# Substitutions in a minibinder against bacterial gluconokinase

This site on bacterial gluconokinase poses a problem of mixed chemistry. Acidic side chains lie beside small nonpolar ones on a helical stretch, while a nearby loop presents arginine, phenylalanine and proline. A binder has to cover the greasy surfaces without leaving charged groups buried and unpaired. All structures and binding changes here are computed, and none is confirmed by measurement.

Target sequence: MSADAPAVRWVVMGVSGCGKSAIGGLLAGALGVPYVEGDDVHPPENVAKMAAGIPLEDADRASWLAALRERIATARAQGSGLVVSCSALKRTYRDLLREGDPALRFAHLDGPRAVLEQRMQRPGHFMPPSLLDSQLRTLQPLQADEAGIVLDIRQPLPALLEQILQAR

Starting binder, 87 residues: MLTLTEFGALIKKANKETGVKFMDLVDIFRAYLQDEAAKNGEIPKLVAAEDFLKFLLDNEKEVKEYLGDESADSVIRFFRKEAKRLQ

Computed backbone of the complex, before any changes:
């Protein structure tokens, strides 16, 4: 096991349309660390609720966040880096994730509503009603005491990636 | 017949085996449930994999538009296999 470089663990956060998965994958590749798509970690009960149009309750979300926190804690215990995509819209959610790694960093992909809305558009009649307004109302920006960086999604992906890598 | 939670596990299995984005699969599953609710007055409590497969096939053009041709084909193959296994 090499310990020459510090292990880096990131959460790529933001509302729908911000590019969490694209940046998350690129960042993990550039750092040479595993990537976890946060939505993949939802238990089957949450899938059922989301498909049935039933809002997830605090217990449902807590269970999902706890599973992500365990992934983060495991990586930290192994001395490994990690990149996780997760909306992480509230400070309390970020605090829960940070219980797995007090040095966890957040990359907030932020941008104007119009840009986010345009990037969410897809062909076909399966597109759900937009939740963008609800997500933006829920969003609590990174606070000054939280390790991380806020990035403007109007920049191209390579520029976003470079900024995250330079923020350390 | 599967409960919604059991079908949720099948959606997760489809995500893992096909690589198709988790939330895209959830979107299509939601559309199926909404279509059934429109026909029957309520969201079904049980789902047959065979019925979901029929929905995918009946809406194959739209599924391809949403997922792309290769992803749609892989999802349909997955559910065809699962419908046969669960008979």
């Amino acid at each position: 096991m090499s310990a020459d470089a510090p292990a880096v663990r990131w959460v790529v956060m933001g509302v729908s349309g911000c590019g969490k998965s694209a940046i998350g994958g690129l960042l993990a590749g550039a750092l040479g660390v595993p990537y976890v798509e946060g939505d993949d970690v939802h238990p089957p009960e949450n899938v059922a609720k989301m498909a049935a149009g039933i809002p997830l309750e605090d217990a449902d979300r807590a269970s999902w966040l706890a599973a992500l926190r365990e992934r983060i804690a495991t990586a930290r215990a192994q001395g490994s880096g990690l990149v996780v995509s997760c909306s992480a819209l509230k400070r309390t959610y970020r605090d829960l994730l940070r219980e797995g790694d007090p040095a966890l960093r957040f990359a907030h992909l932020d941008g104007p509503r119009a840009v986010l809305e345009q990037r969410m558009q897809r062909p076909g009649h399966f597109m759900p009603p937009s939740l963008l307004d609800s997500q933006l109302r829920t969003l609590q920006p990174l606070q000054a005491d939280e390790a991380g960086i806020v990035l403007d999604i109007r920049q191209p992906l390579p520029a976003l990636l470079e900024q995250i890598l330079q923020a350390r | 017949m599967l409960t919604l939670t059991e079908f949720g596990a099948l959606i997760k299995k489809a995500n893992k085996e096909t690589g198709v984005k988790f939330m895209d699969l959830v979107d299509i599953f939601r559309a199926y449930l909404q279509d059934e609710a429109a026909k029957n007055g309520e969201i079904p409590k049980l789902v047959a994999a065979e019925d979901f497969l029929k929905f995918l096939l009946d809406n194959e053009k739209e599924v391809k538009e949403y997922l792309g041709d290769e992803s749609a084909d892989s999802v349909i193959r997955f559910f065809r296999k699962e419908a046969k296994r669960l008979q």

Each step makes one substitution in the current lead, initially the starting binder.

## Y66F

For the Y66F variant, predicted affinity falls sharply relative to the current lead. Binder Y66, in helix 3, lies against target R122, F126 and M127 and makes a backbone hydrogen bond to R122. Phenylalanine lacks only the hydroxyl, yet no reliable pose emerges. That group may matter, though the contacts do not show how.

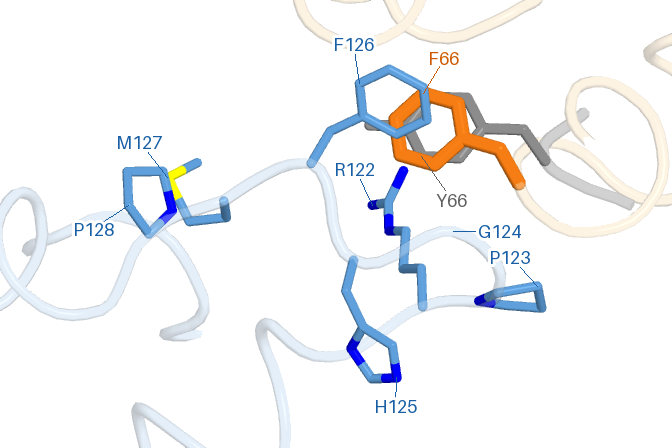
Y66F beside target R122 through P128, with the old side chain gray, the new one orange and target residues blue. Each close-up shows one of several predicted models, with close polar atoms joined by dashes; the text counts only contacts that most of the models share.

## K12R

The K12R variant's computed affinity is much lower than the lead's. In helix 1, binder K12 hydrogen-bonds to the backbone of target D40 and H42 and rests along H42, P43, P44 and V47. Arginine keeps those bonds but packs against D40 and V41 instead, while binder F22 loses target H42 and M50. The broader guanidinium probably fits poorly, despite some new contacts from helix 2.

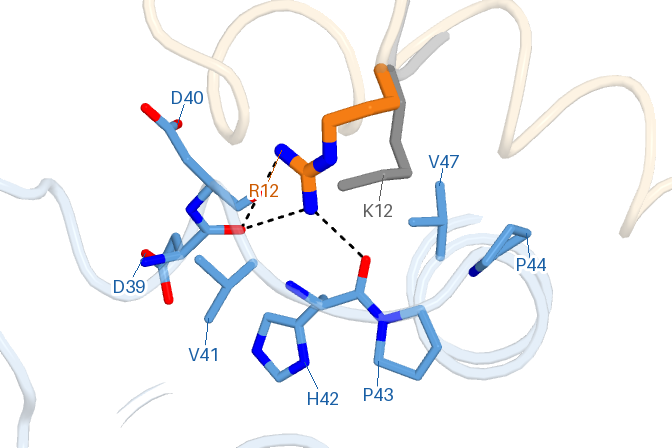
K12R with target D39 through P44 and V47.

## N15S

Predicted binding under N15S is severely impaired. Binder N15, in helix 1, only grazes target D40, yet serine leaves no dependable pose. The shorter side chain may be out of reach of the carboxylate, but so faint a contact explains little.

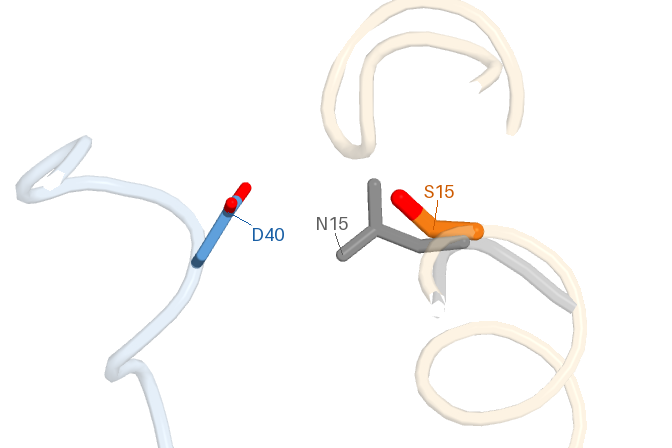
N15S near target D40, with the variant laid onto the earlier pose.

## I11A

With I11A, modelled affinity drops steeply. Binder I11 makes a hydrophobic contact from helix 1 to target V47, and the alanine variant finds no convincing placement. Cutting back to a methyl likely leaves a gap against the valine.

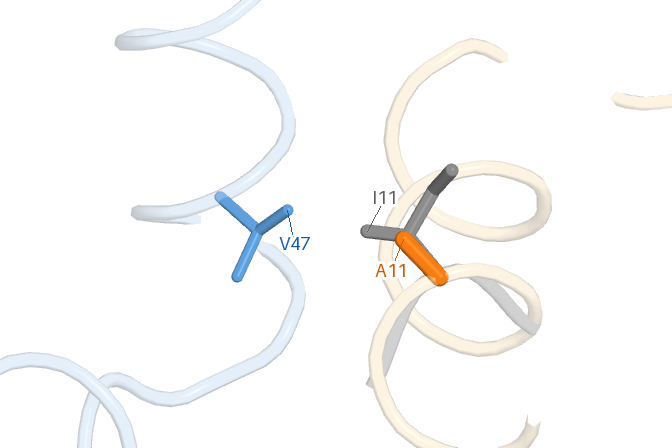
I11A opposite target V47.

## D24W

The D24W variant's affinity appears far lower in the prediction. Binder D24, in helix 2, forms a salt bridge with target R122. Tryptophan removes the charge and adds bulk, either of which could explain why the complex becomes uncertain.

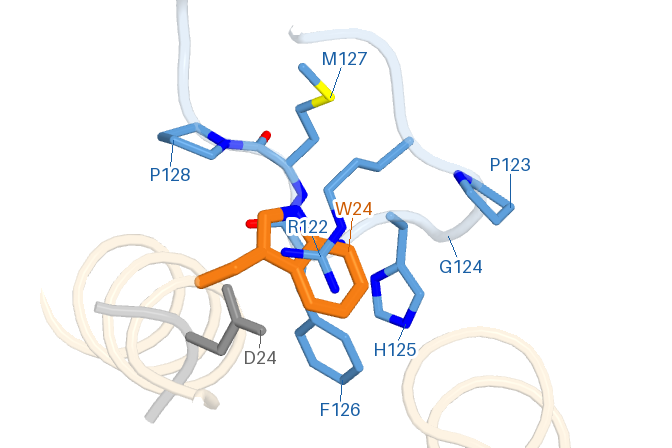
D24W beside target R122 through P128, with the variant laid onto the earlier pose.

## F22I

Computed binding is badly impaired by F22I. From helix 2, binder F22 spans target D39, D40, H42, V47 and M50. Isoleucine holds no steady contact and the pose shifts: the binder gains contacts around target A51 and A52, but its T5 leaves target P44 and E45. A side chain branched at the beta carbon may be the wrong shape here.

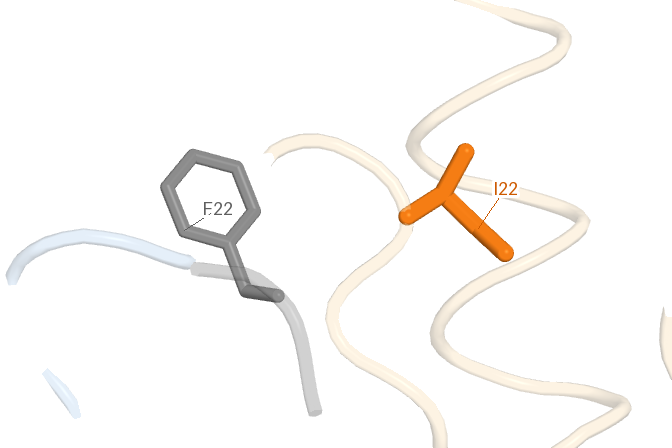
F22I, with the old binder laid onto the new pose and no target residue close enough to draw.

## R30F

For R30F, expected affinity falls a long way. Binder R30, in helix 2, touches both target A51 on the helical stretch and P128 in the loop. Phenylalanine gives no trustworthy pose, perhaps because a rigid ring cannot follow the path of a flexible, polar-tipped chain.

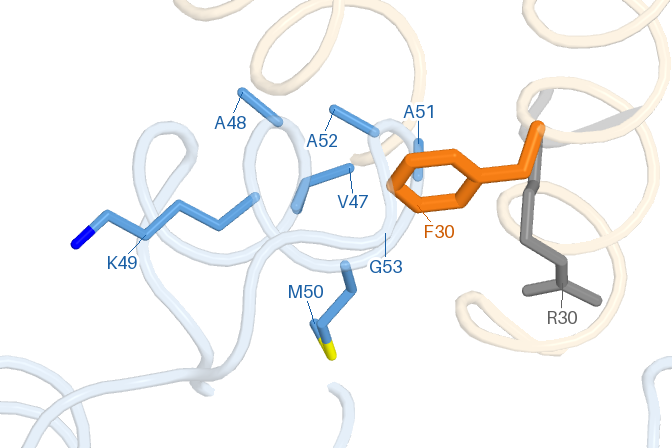
R30F near target V47 through G53, with the variant laid onto the earlier pose.

## L4W

The L4W variant's predicted affinity is much lower. Binder L4, early in helix 1, just brushes target A48 and A52, and tryptophan packs against both. Helix 2 also gains contacts, but binder T5 loses target P44 and binder R30 loses target P128. The larger ring seems to gain its local packing at the expense of the fit elsewhere.

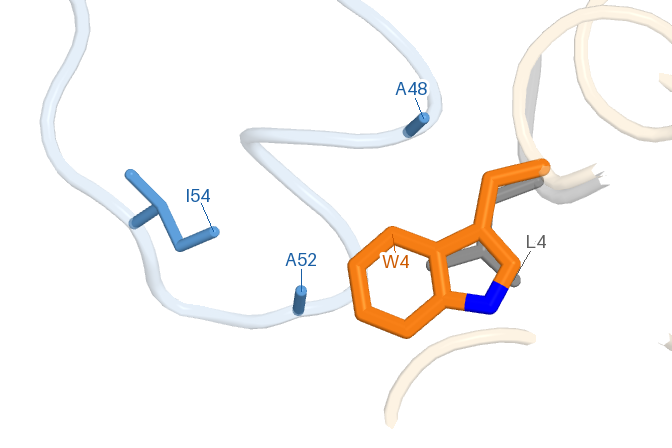
L4W with target A48, A52 and I54.

## I28F

Modelled binding under I28F is strongly impaired. Binder I28, in helix 2, sits against target F126, as does the new phenylalanine. However, binder D27 and R30 lose target P128, and binder V63 loses F126. The added ring plausibly crowds the cradle that holds this loop.

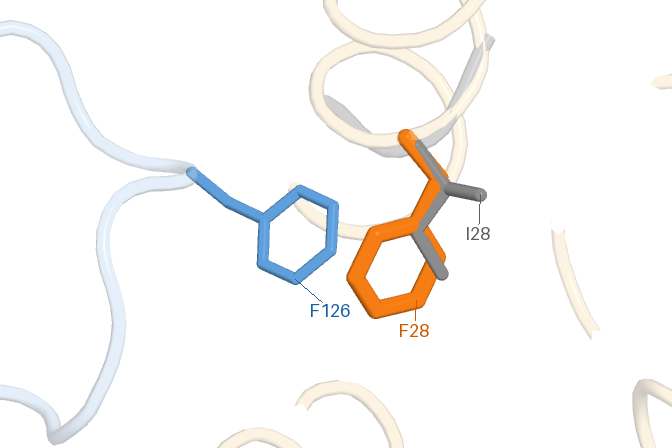
I28F against target F126.

## L33D

For the L33D variant, predicted affinity plunges. Binder L33, in helix 2, covers target A51, and aspartate yields no credible complex. An alanine methyl offers a carboxylate nothing to offset the loss of water, a likely source of the penalty.

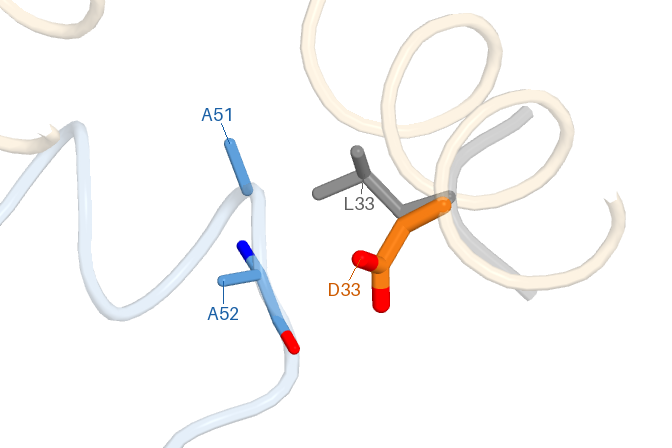
L33D near target A51 and A52.

## T5V

The T5V variant's computed affinity is higher than the lead's. Binder position 5, in helix 1, meets target P44 and E45 both before and after, so the contacts alone do not explain the gain. Swapping a hydroxyl for a methyl preserves the shape and probably suits the nonpolar proline ring better. T5V is carried forward into the current lead.

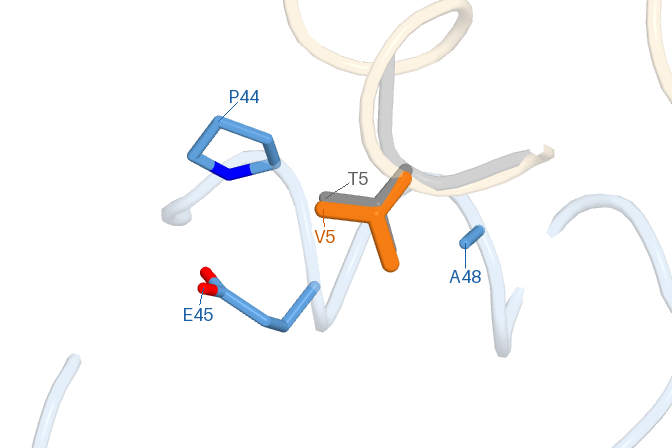
T5V with target P44, E45 and A48.

## L4K

Predicted binding under L4K is greatly impaired relative to the T5V lead. Lysine replaces the light touch of binder L4 on target A48 and A52, and no pose is well supported. A charge may be unwelcome beside these alanines. Taken with L4W, this suggests a position suited to a moderate nonpolar side chain.

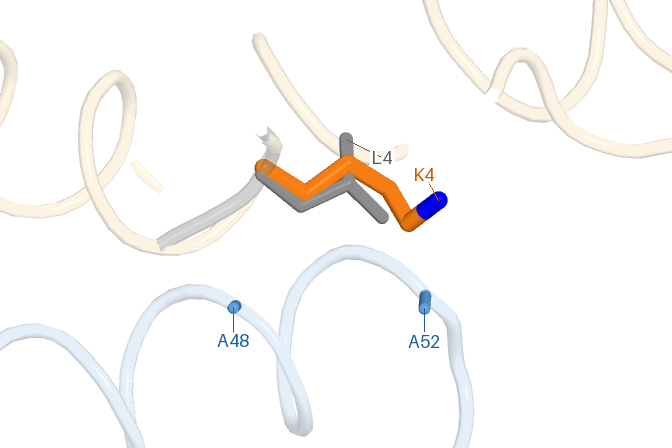
L4K near target A48 and A52, with the variant laid onto the earlier pose.

## E62D

For E62D, modelled affinity stays about level. Binder E62, in helix 3, lies against target H125 and F126. Aspartate keeps both and adds a hydrogen bond to H125, while binder K12 loses target P43. The shorter acid seems to serve about as well, and the lead retains E62.

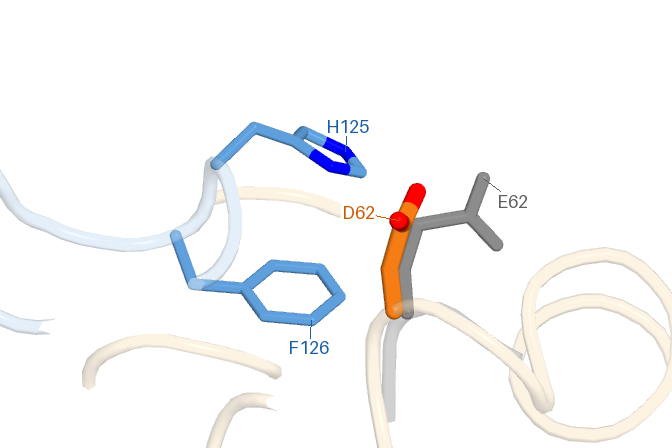
E62D with target H125 and F126.

## F22L

The F22L variant's affinity comes out higher in the prediction. Binder L22 keeps the phenylalanine's contacts with target D39, D40 and V47, gives up H42 and M50, and adds a backbone hydrogen bond to D40. Binder N15 now also hydrogen-bonds to target D40, binder K21 reaches target E37, and binder V26 meets target A51.

Leucine may let this region settle closer. It branches at the gamma carbon, like phenylalanine and unlike isoleucine, which could explain why the two isomers fare so differently. F22L joins T5V in the current lead.

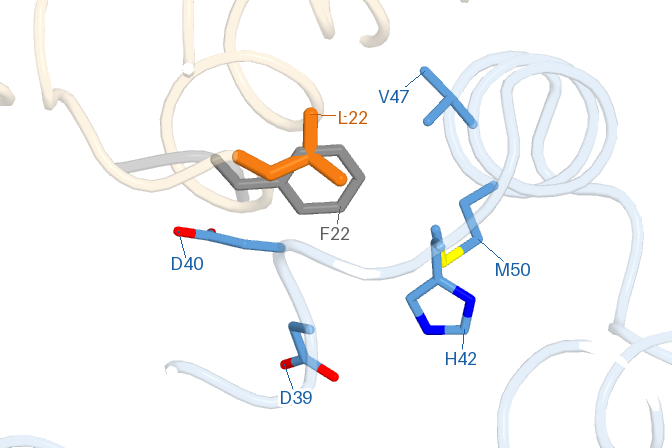
F22L with target D39, D40, H42, V47 and M50.

## D24H

Computed binding under D24H is heavily impaired. Histidine cannot supply the negative charge that pairs binder D24 with target R122, and the binder's placement becomes unreliable. Because this smaller, polar ring fares as tryptophan does, the lost salt bridge is the likeliest shared cause.

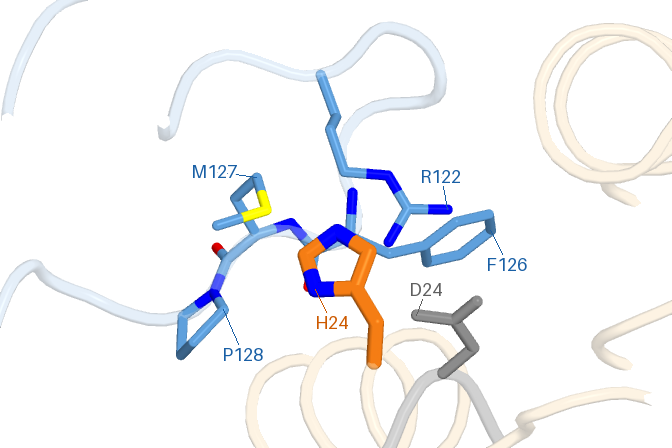
D24H near target R122, F126, M127 and P128, with the variant laid onto the earlier pose.

## E62Y

For the E62Y variant, predicted affinity falls. In the current lead, binder E62 contacts target G124 and F126, which tyrosine only skims. Binder F55 and V63 also lose target F126, and binder Y66 loses its backbone hydrogen bond to target R122. Since aspartate is tolerated, the ring's bulk or the missing charge may be unsettling the loop contacts.

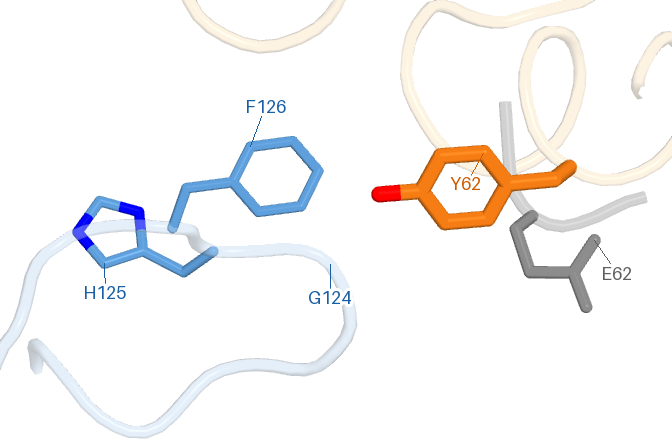
E62Y with target G124, H125 and F126.

## The resulting design

The best design carries T5V and F22L. Its predicted binding is far better than that of the starting binder, and its interface is modelled with confidence.

Final sequence: MLTLVEFGALIKKANKETGVKLMDLVDIFRAYLQDEAAKNGEIPKLVAAEDFLKFLLDNEKEVKEYLGDESADSVIRFFRKEAKRLQ

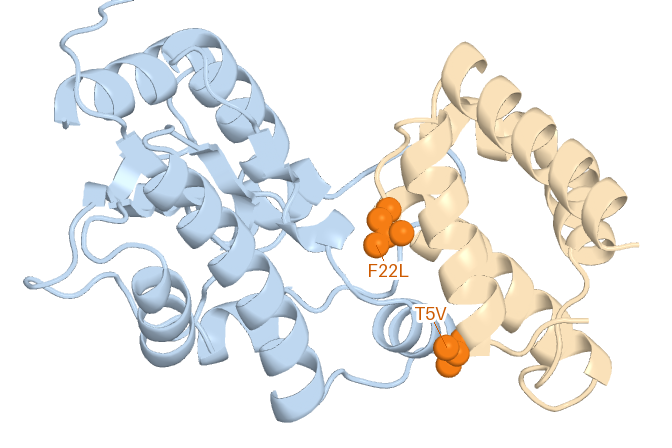
The whole final complex, with the target pale blue, the binder pale orange and the side chains that differ from the start as orange spheres.

## What this target wants from a binder

Along the target's helical stretch, the predictions favor nonpolar side chains of moderate size: binder V5 on target P44, I11 and L22 on V47, L33 on A51, and L4 near A48 and A52. Around target D40 they favor hydrogen bonds, supplied by binder K12, N15 and the backbone of L22.

At the target's loop, they favor an acid at binder position 24 to pair with R122, and a cradle for F126 that includes binder I28, F55, V63 and Y66. Binder position 62 accepts either acid, and the flexible R30 links target A51 with P128.

The predictions disfavor new aromatic rings at binder positions 4, 24, 28, 30 and 62, charge at 4 and 33, shortening at 11 and 15, and isoleucine at 22. Even the conservative K12R and Y66F carry large computed penalties, so chemical resemblance alone is a poor guide at this site.